# Fitting a helical minibinder to ribosomal RNA large subunit methyltransferase H

A tryptophan on a helix is the landmark of this site on ribosomal RNA large subunit methyltransferase H from Candidatus Peregrinibacteria. The site also takes in a methionine-bearing loop, further helical surface and the C-terminal tail.

Target sequence: MHRITLLCVGPIKTKWIAEGCAHFLERLGHAVRMEVIEVPASKQTDPAKQREEESQRILAALEKREGDVWVLDESGKAQTSPAFASSLGALRDTGRTIIFVLGGAYGLTDPIRKRAHRVLKLSDMTFPHELCRLIFLEQLYRVTEINKGSGYHHA

Starting 88-residue minibinder: GLEEKLKKLLEAAEKGDPNIVVAAFAFFASEPGFSKEEEKTVKEILRVIVKRFGDSETYKFMKKILKKHPEHPPYVLKMLEKVEKELS

Predicted structure:
């Protein structure tokens, strides 16, 4: 099974969002070997310091891992589900692990984007960071189902 | 503004973008309320979602999970139930 890592800032505190994330993670586990790594949220009250501290924790986690780094950020390129599925399938066929990176409430610093092999945008709309994880996990599940030909994606 | 976000959601729904199901439900669950005019757009978005995606696993799951967690404003589920009845 293709190995996929989600590197994010956690945990999810809102109960219905946490339940939604767990649901799609369970479904993903039938198609991919999924790993979720939550770096601790920063205790800094200043947004810029929180973003910096969380980004440093993400960078440290990336140094311990090999793979294609795909950063989820508003500055990235939007993709349709079929285009995302094609990109994921192409990388799966090389045997490389994908490491998805999702920031916390205040986002990511430039060094993380510069480390990225790709920078992707989840949506043209801005969502709170917990919802971004839920939306991402559903999109990833949809993409894996497209690649299996299961018919889950009925666009 | 809020009106622009609703227009973007409606456009995505009309294009048949399946990502709209989670995005729309999450957005509606997080808003405290809508004006009378905004509710017309919310209802239209829900009509398109139910028509195109009402049989989807994601739609059924989102509806189920929002019912289990009533701490969000209940008007979305009430409006959704009306739309489902109208389209049945």

All structures and outcomes here come from computational prediction, not measurement. Each trial makes replacements in the template, the best design so far.

## Trial 1: I65F

Binder I65, on helix 4, rests against target W16 and E19. With phenylalanine there, the design is predicted to bind worse. F65 keeps E19 but loses W16, suggesting that the larger ring fits poorly beside the tryptophan.

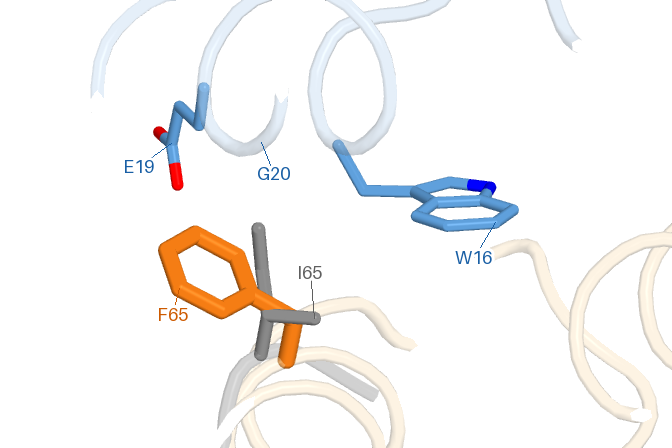
I65F with target W16, E19 and G20, showing the old side chain in gray, the new in orange and target residues in blue. Each close-up shows one of several predicted models, with close polar atoms joined by dashes; the text counts only contacts that most of the models share.

## Trial 2: H69Y

Binder H69, in a loop, touches target K15 and W16 and hydrogen-bonds to E19. Tyrosine raises predicted affinity and enters the template. Y69 retains those contacts and also packs against E19, so it probably covers more surface while preserving the polar link.

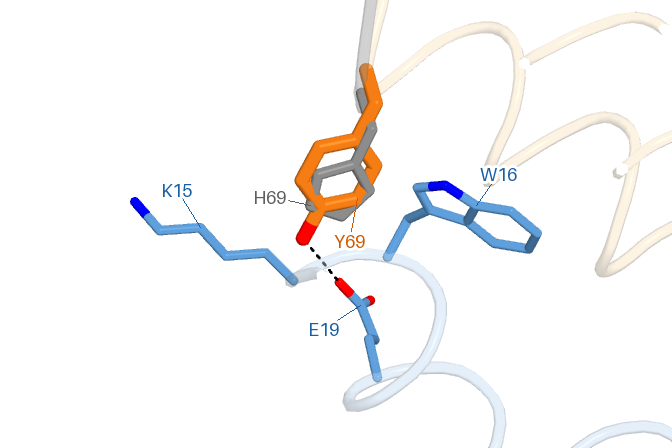
H69Y beside target K15, W16 and E19.

## Trial 3: P18Y/F61Y

On binder helix 2, P18 contacts target R142; on helix 4, F61 lies against target G20, H23 and F24. The modelled interaction gets weaker. Y61 keeps the same partners, whereas Y18 only grazes target S123, Q139 and R142. Lost proline packing or an awkwardly buried hydroxyl could be responsible.

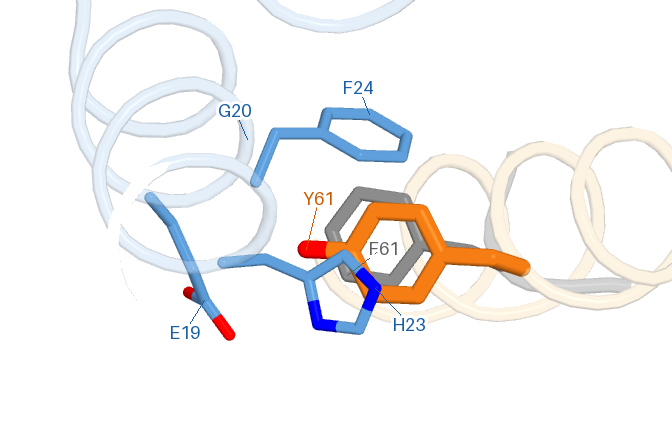
F61Y among target E19, G20, H23 and F24.

## Trial 4: K5F/E57Q/K68L

Binder K5, on helix 1, has no consistent partner. On helix 4, E57 forms a salt bridge with target R27, hydrogen-bonds to Y141 and touches Y152, while binder K68 pairs with target E19.

By the model, this variant is far less likely to bind. It cannot be placed reliably, so its contacts are unknown. Removing the charges behind both salt bridges may contribute, but no replacement is isolated.

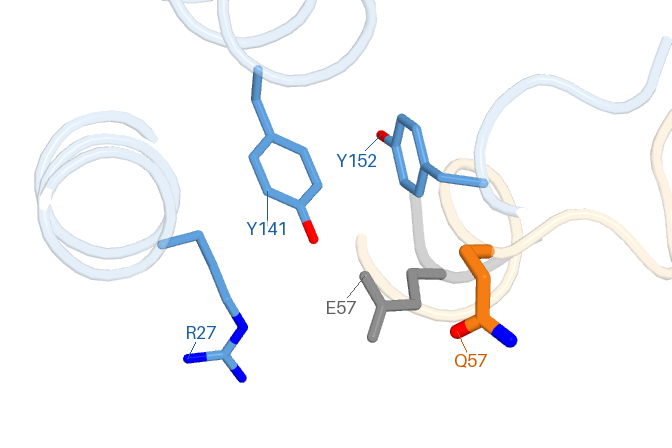
E57Q with target R27, Y141 and Y152.

## Trial 5: F53W/I65L

Binder F53, on helix 3, makes no lasting contact, and I65 meets target W16 and E19. The pair is predicted to stabilize the complex and is carried forward.

W53 packs against target H154 and hydrogen-bonds to its backbone, which a phenylalanine side chain cannot do. L65 holds both W16 and E19, unlike F65 earlier. Either replacement could supply the gain.

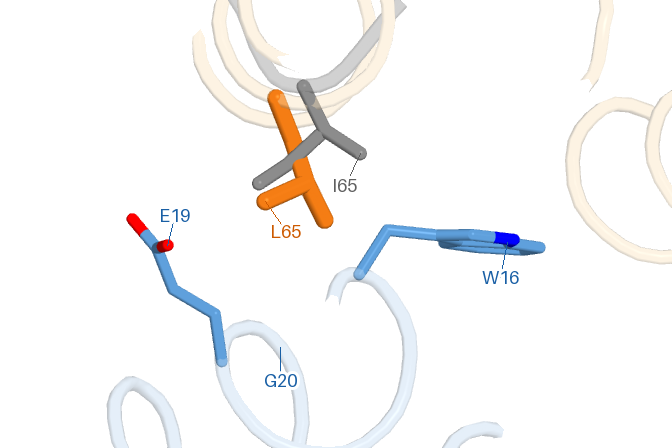
I65L next to target W16, E19 and G20.

## Trial 6: L9A/Y69E

Binder L9, on helix 1, leans on target M125, and Y69 engages target K15, W16 and E19. Predicted affinity is lower after these replacements. A9 still reaches M125, but E69 merely brushes W16. Plausible costs include less nonpolar coverage and a negative charge near target E19.

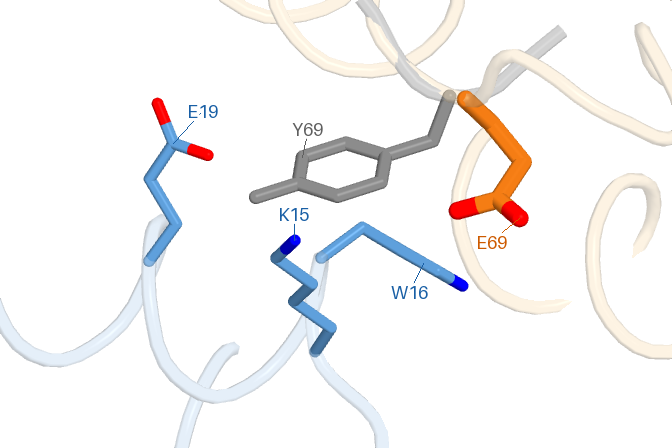
Y69E with target K15, W16 and E19.

## Trial 7: S56K/E57L

Binder loop residue S56 lacks a regular partner, while E57 pairs with target R27 and touches Y152. The modelled interaction becomes much weaker. Both new residues meet target A155, L57 through a backbone hydrogen bond. The salt bridge disappears, as does binder W53's bond to target H154, though these losses need not explain so large a drop.

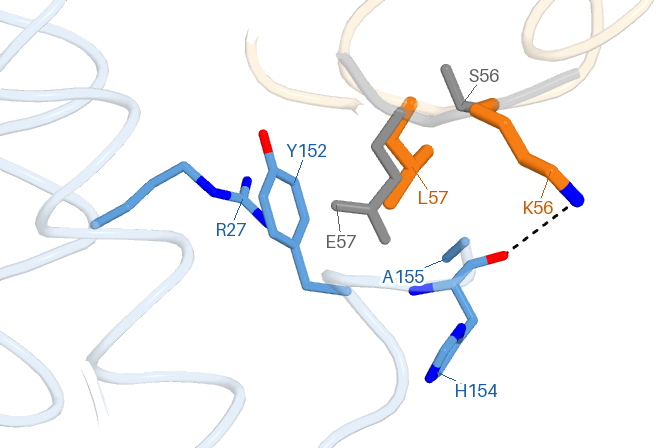
S56K/E57L near target R27, Y152, H154 and A155.

## Trial 8: A23G

Binder A23, on helix 2, lightly touches target F127 and I135. Glycine is predicted to destabilize the complex. G23 has the same faint contacts, so they explain little; glycine's lower helix propensity or the missing methyl group may matter.

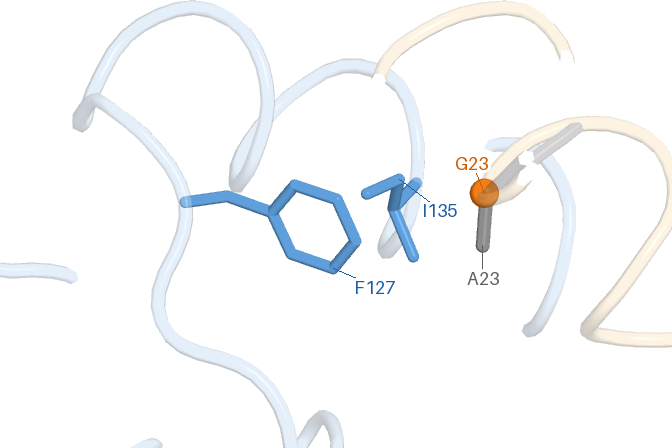
A23G facing target F127 and I135.

## Trial 9: T58Y/F61L

On binder helix 4, T58 hydrogen-bonds to target Y152, and F61 covers target G20, H23 and F24. Predicted affinity is essentially unchanged, and the template stays.

Y58 packs against target R142, Y152 and H154 and bonds to the H153 backbone. L61 loses G20, and binder helix 2 sheds some contacts. Gains and losses may cancel.

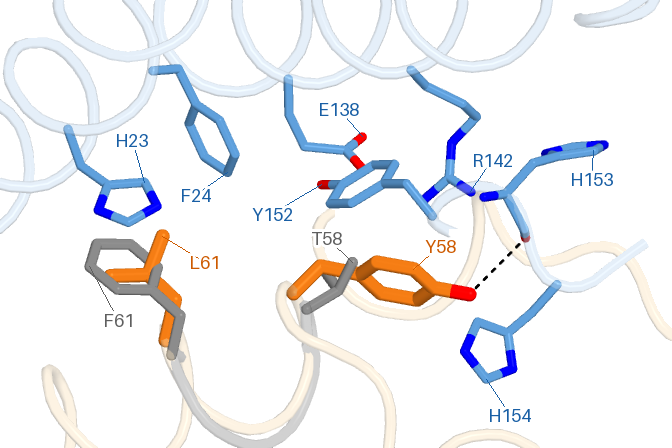
T58Y/F61L with target H23, F24, R142, Y152, H153 and H154.

## Trial 10: K8L/W53A

Binder K8, on helix 1, skims target D124, while W53 packs and hydrogen-bonds at target H154. The resulting design is predicted to bind worse. L8 finds target M125, but A53 has no regular contact. Removing the indole may cost packing against the target's tail or within the binder, although K8L could also contribute.

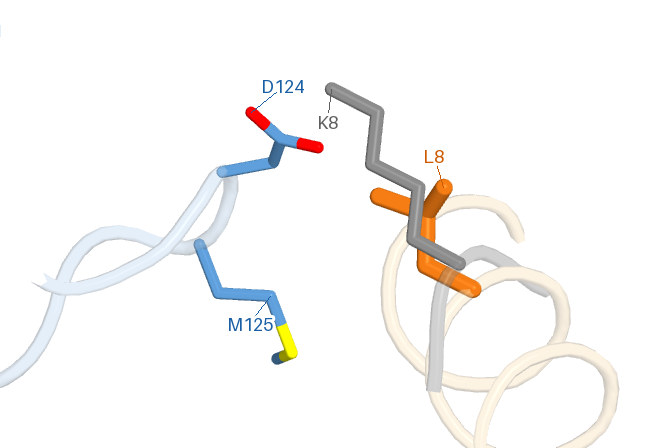
K8L beside target D124 and M125.

## Trial 11: A26L/L66M

Binder A26, on helix 2, sits against target L131, and L66, on helix 4, against target W16. Predicted affinity falls sharply, and no dependable bound arrangement emerges. Leucine may be too bulky where alanine already reaches the target, but methionine's effect cannot be separated.

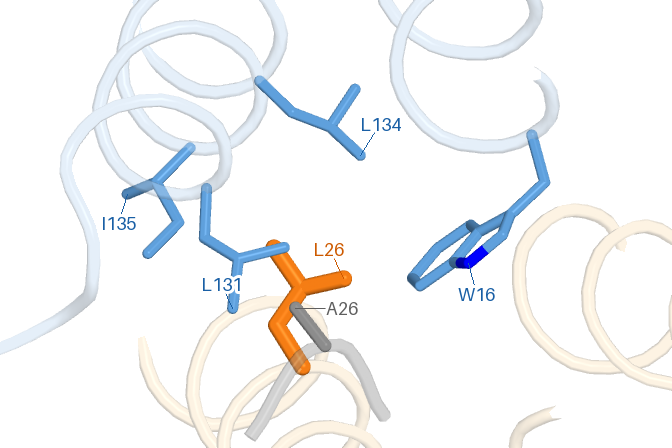
A26L with target W16, L131, L134 and I135.

## Trial 12: L9R

Binder L9 makes a nonpolar contact with target M125. Arginine leaves the design less likely to bind, by the model. R9 only grazes target M125 and T126, and binder A12 and I20 now meet M125. A long, charged side chain probably suits this methionine less well than leucine does.

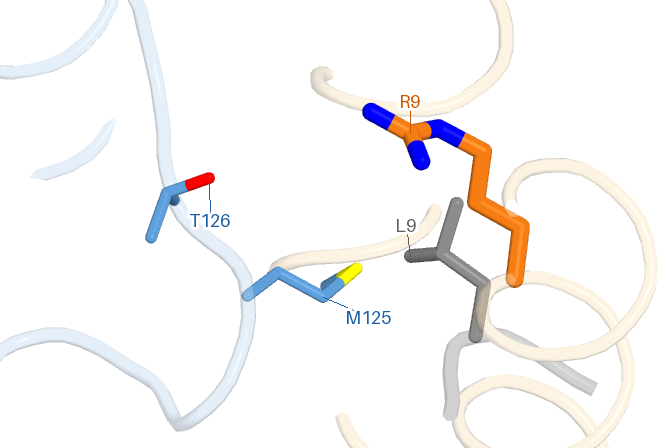
L9R near target M125 and T126.

## Trial 13: K5N/S30T/E57P

Binder K5 now touches target M125, S30 on helix 2 brushes target L131, and E57 engages target R27 and Y152. This combination is predicted to bind better and becomes the template.

N5 keeps M125 and hydrogen-bonds to the target T126 backbone, while binder K8 bonds to that of target D124. T30 packs against L131, and P57 just reaches target A155. The new loop bonds may account for the gain, though none is isolated. In this setting, both the R27 salt bridge and binder W53's hydrogen bond prove dispensable.

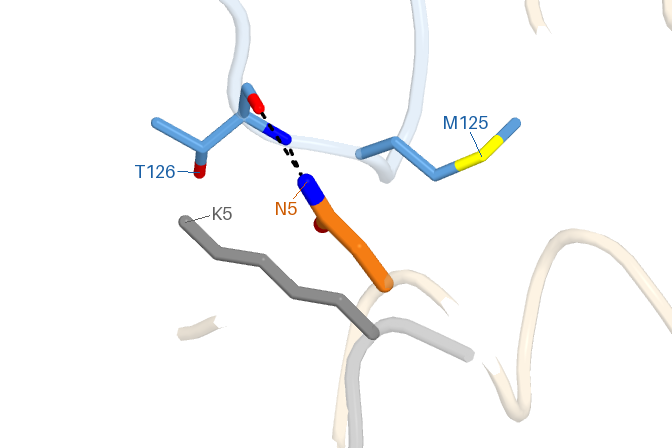
K5N alongside target M125 and T126.

## Trial 14: F61L/H72E

Binder F61 spans target G20, H23 and F24; binder H72, in a loop, has no stable partner. Together the replacements are predicted to destabilize the complex greatly.

L61 again loses G20, E72 meets target W16, and binder N5 loses its hydrogen bond. Since F61L was tolerated in trial 9, either T58Y compensated there or the glutamate beside W16 may be costly here.

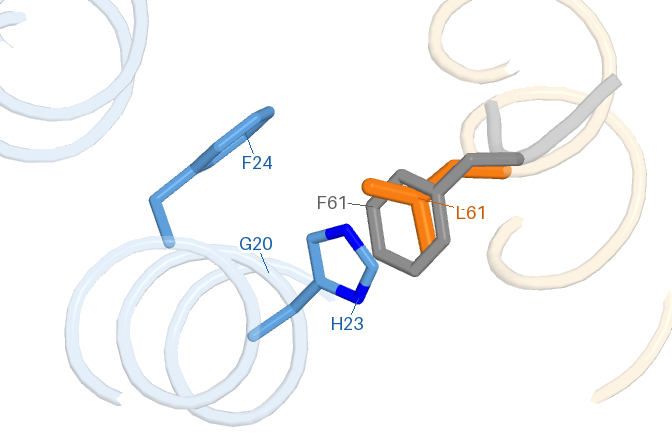
F61L against target G20, H23 and F24.

## Trial 15: N19R/A26G

On binder helix 2, N19 hydrogen-bonds to target S81 and R142 and touches Q139, while A26 contacts target W16 and L131. The modelled interaction gets stronger, and both replacements are kept.

R19 retains Q139 and bonds to the target Q79 backbone. G26 makes only glancing contacts, and binder A23 now packs against target F127. Arginine's reach may help, or glycine may let the helix settle closer.

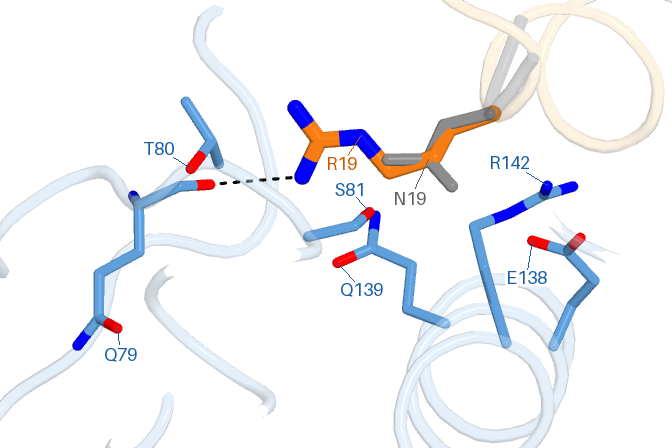
N19R among target Q79, S81, Q139 and R142.

## What this target wants from a binder

The best design comes from trial 15 and carries K5N/N19R/A26G/S30T/F53W/E57P/I65L/H69Y. It is predicted to bind far better than the starting design, with a confidently modelled interface.

Final sequence: GLEENLKKLLEAAEKGDPRIVVAAFGFFATEPGFSKEEEKTVKEILRVIVKRWGDSPTYKFMKKLLKKYPEHPPYVLKMLEKVEKELS

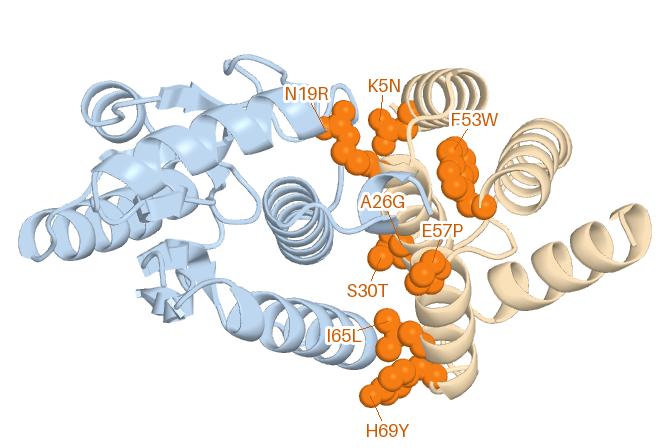
The final complex, with the target pale blue, the binder pale orange and side chains that differ from the start as orange spheres.

The predictions favor surrounding target W16 with binder A29, T30, L65, L66 and Y69. Tyrosine at 69 is the only gain traced to a single replacement; it also hydrogen-bonds to target E19, which pairs with binder K68. Position 65 appears to prefer an aliphatic side chain, and 61 a phenylalanine spanning target G20, H23 and F24.

Along binder helix 2, the favored design has compact side chains: V22 against target L134, I135 and E138, alanine at 23, and a small residue at 26. Nearby, binder P18 meets target R142 and H153. Leucine at 9 suits target M125, while polar side chains at 5, 8 and 19 bond to target loop backbones and binder T58 bonds to target Y152.

The predictions disfavor phenylalanine at 65, arginine at 9 and glycine at 23. Bulk at 26 and glutamate at 69 or 72 also look risky, although that evidence comes only from combined replacements.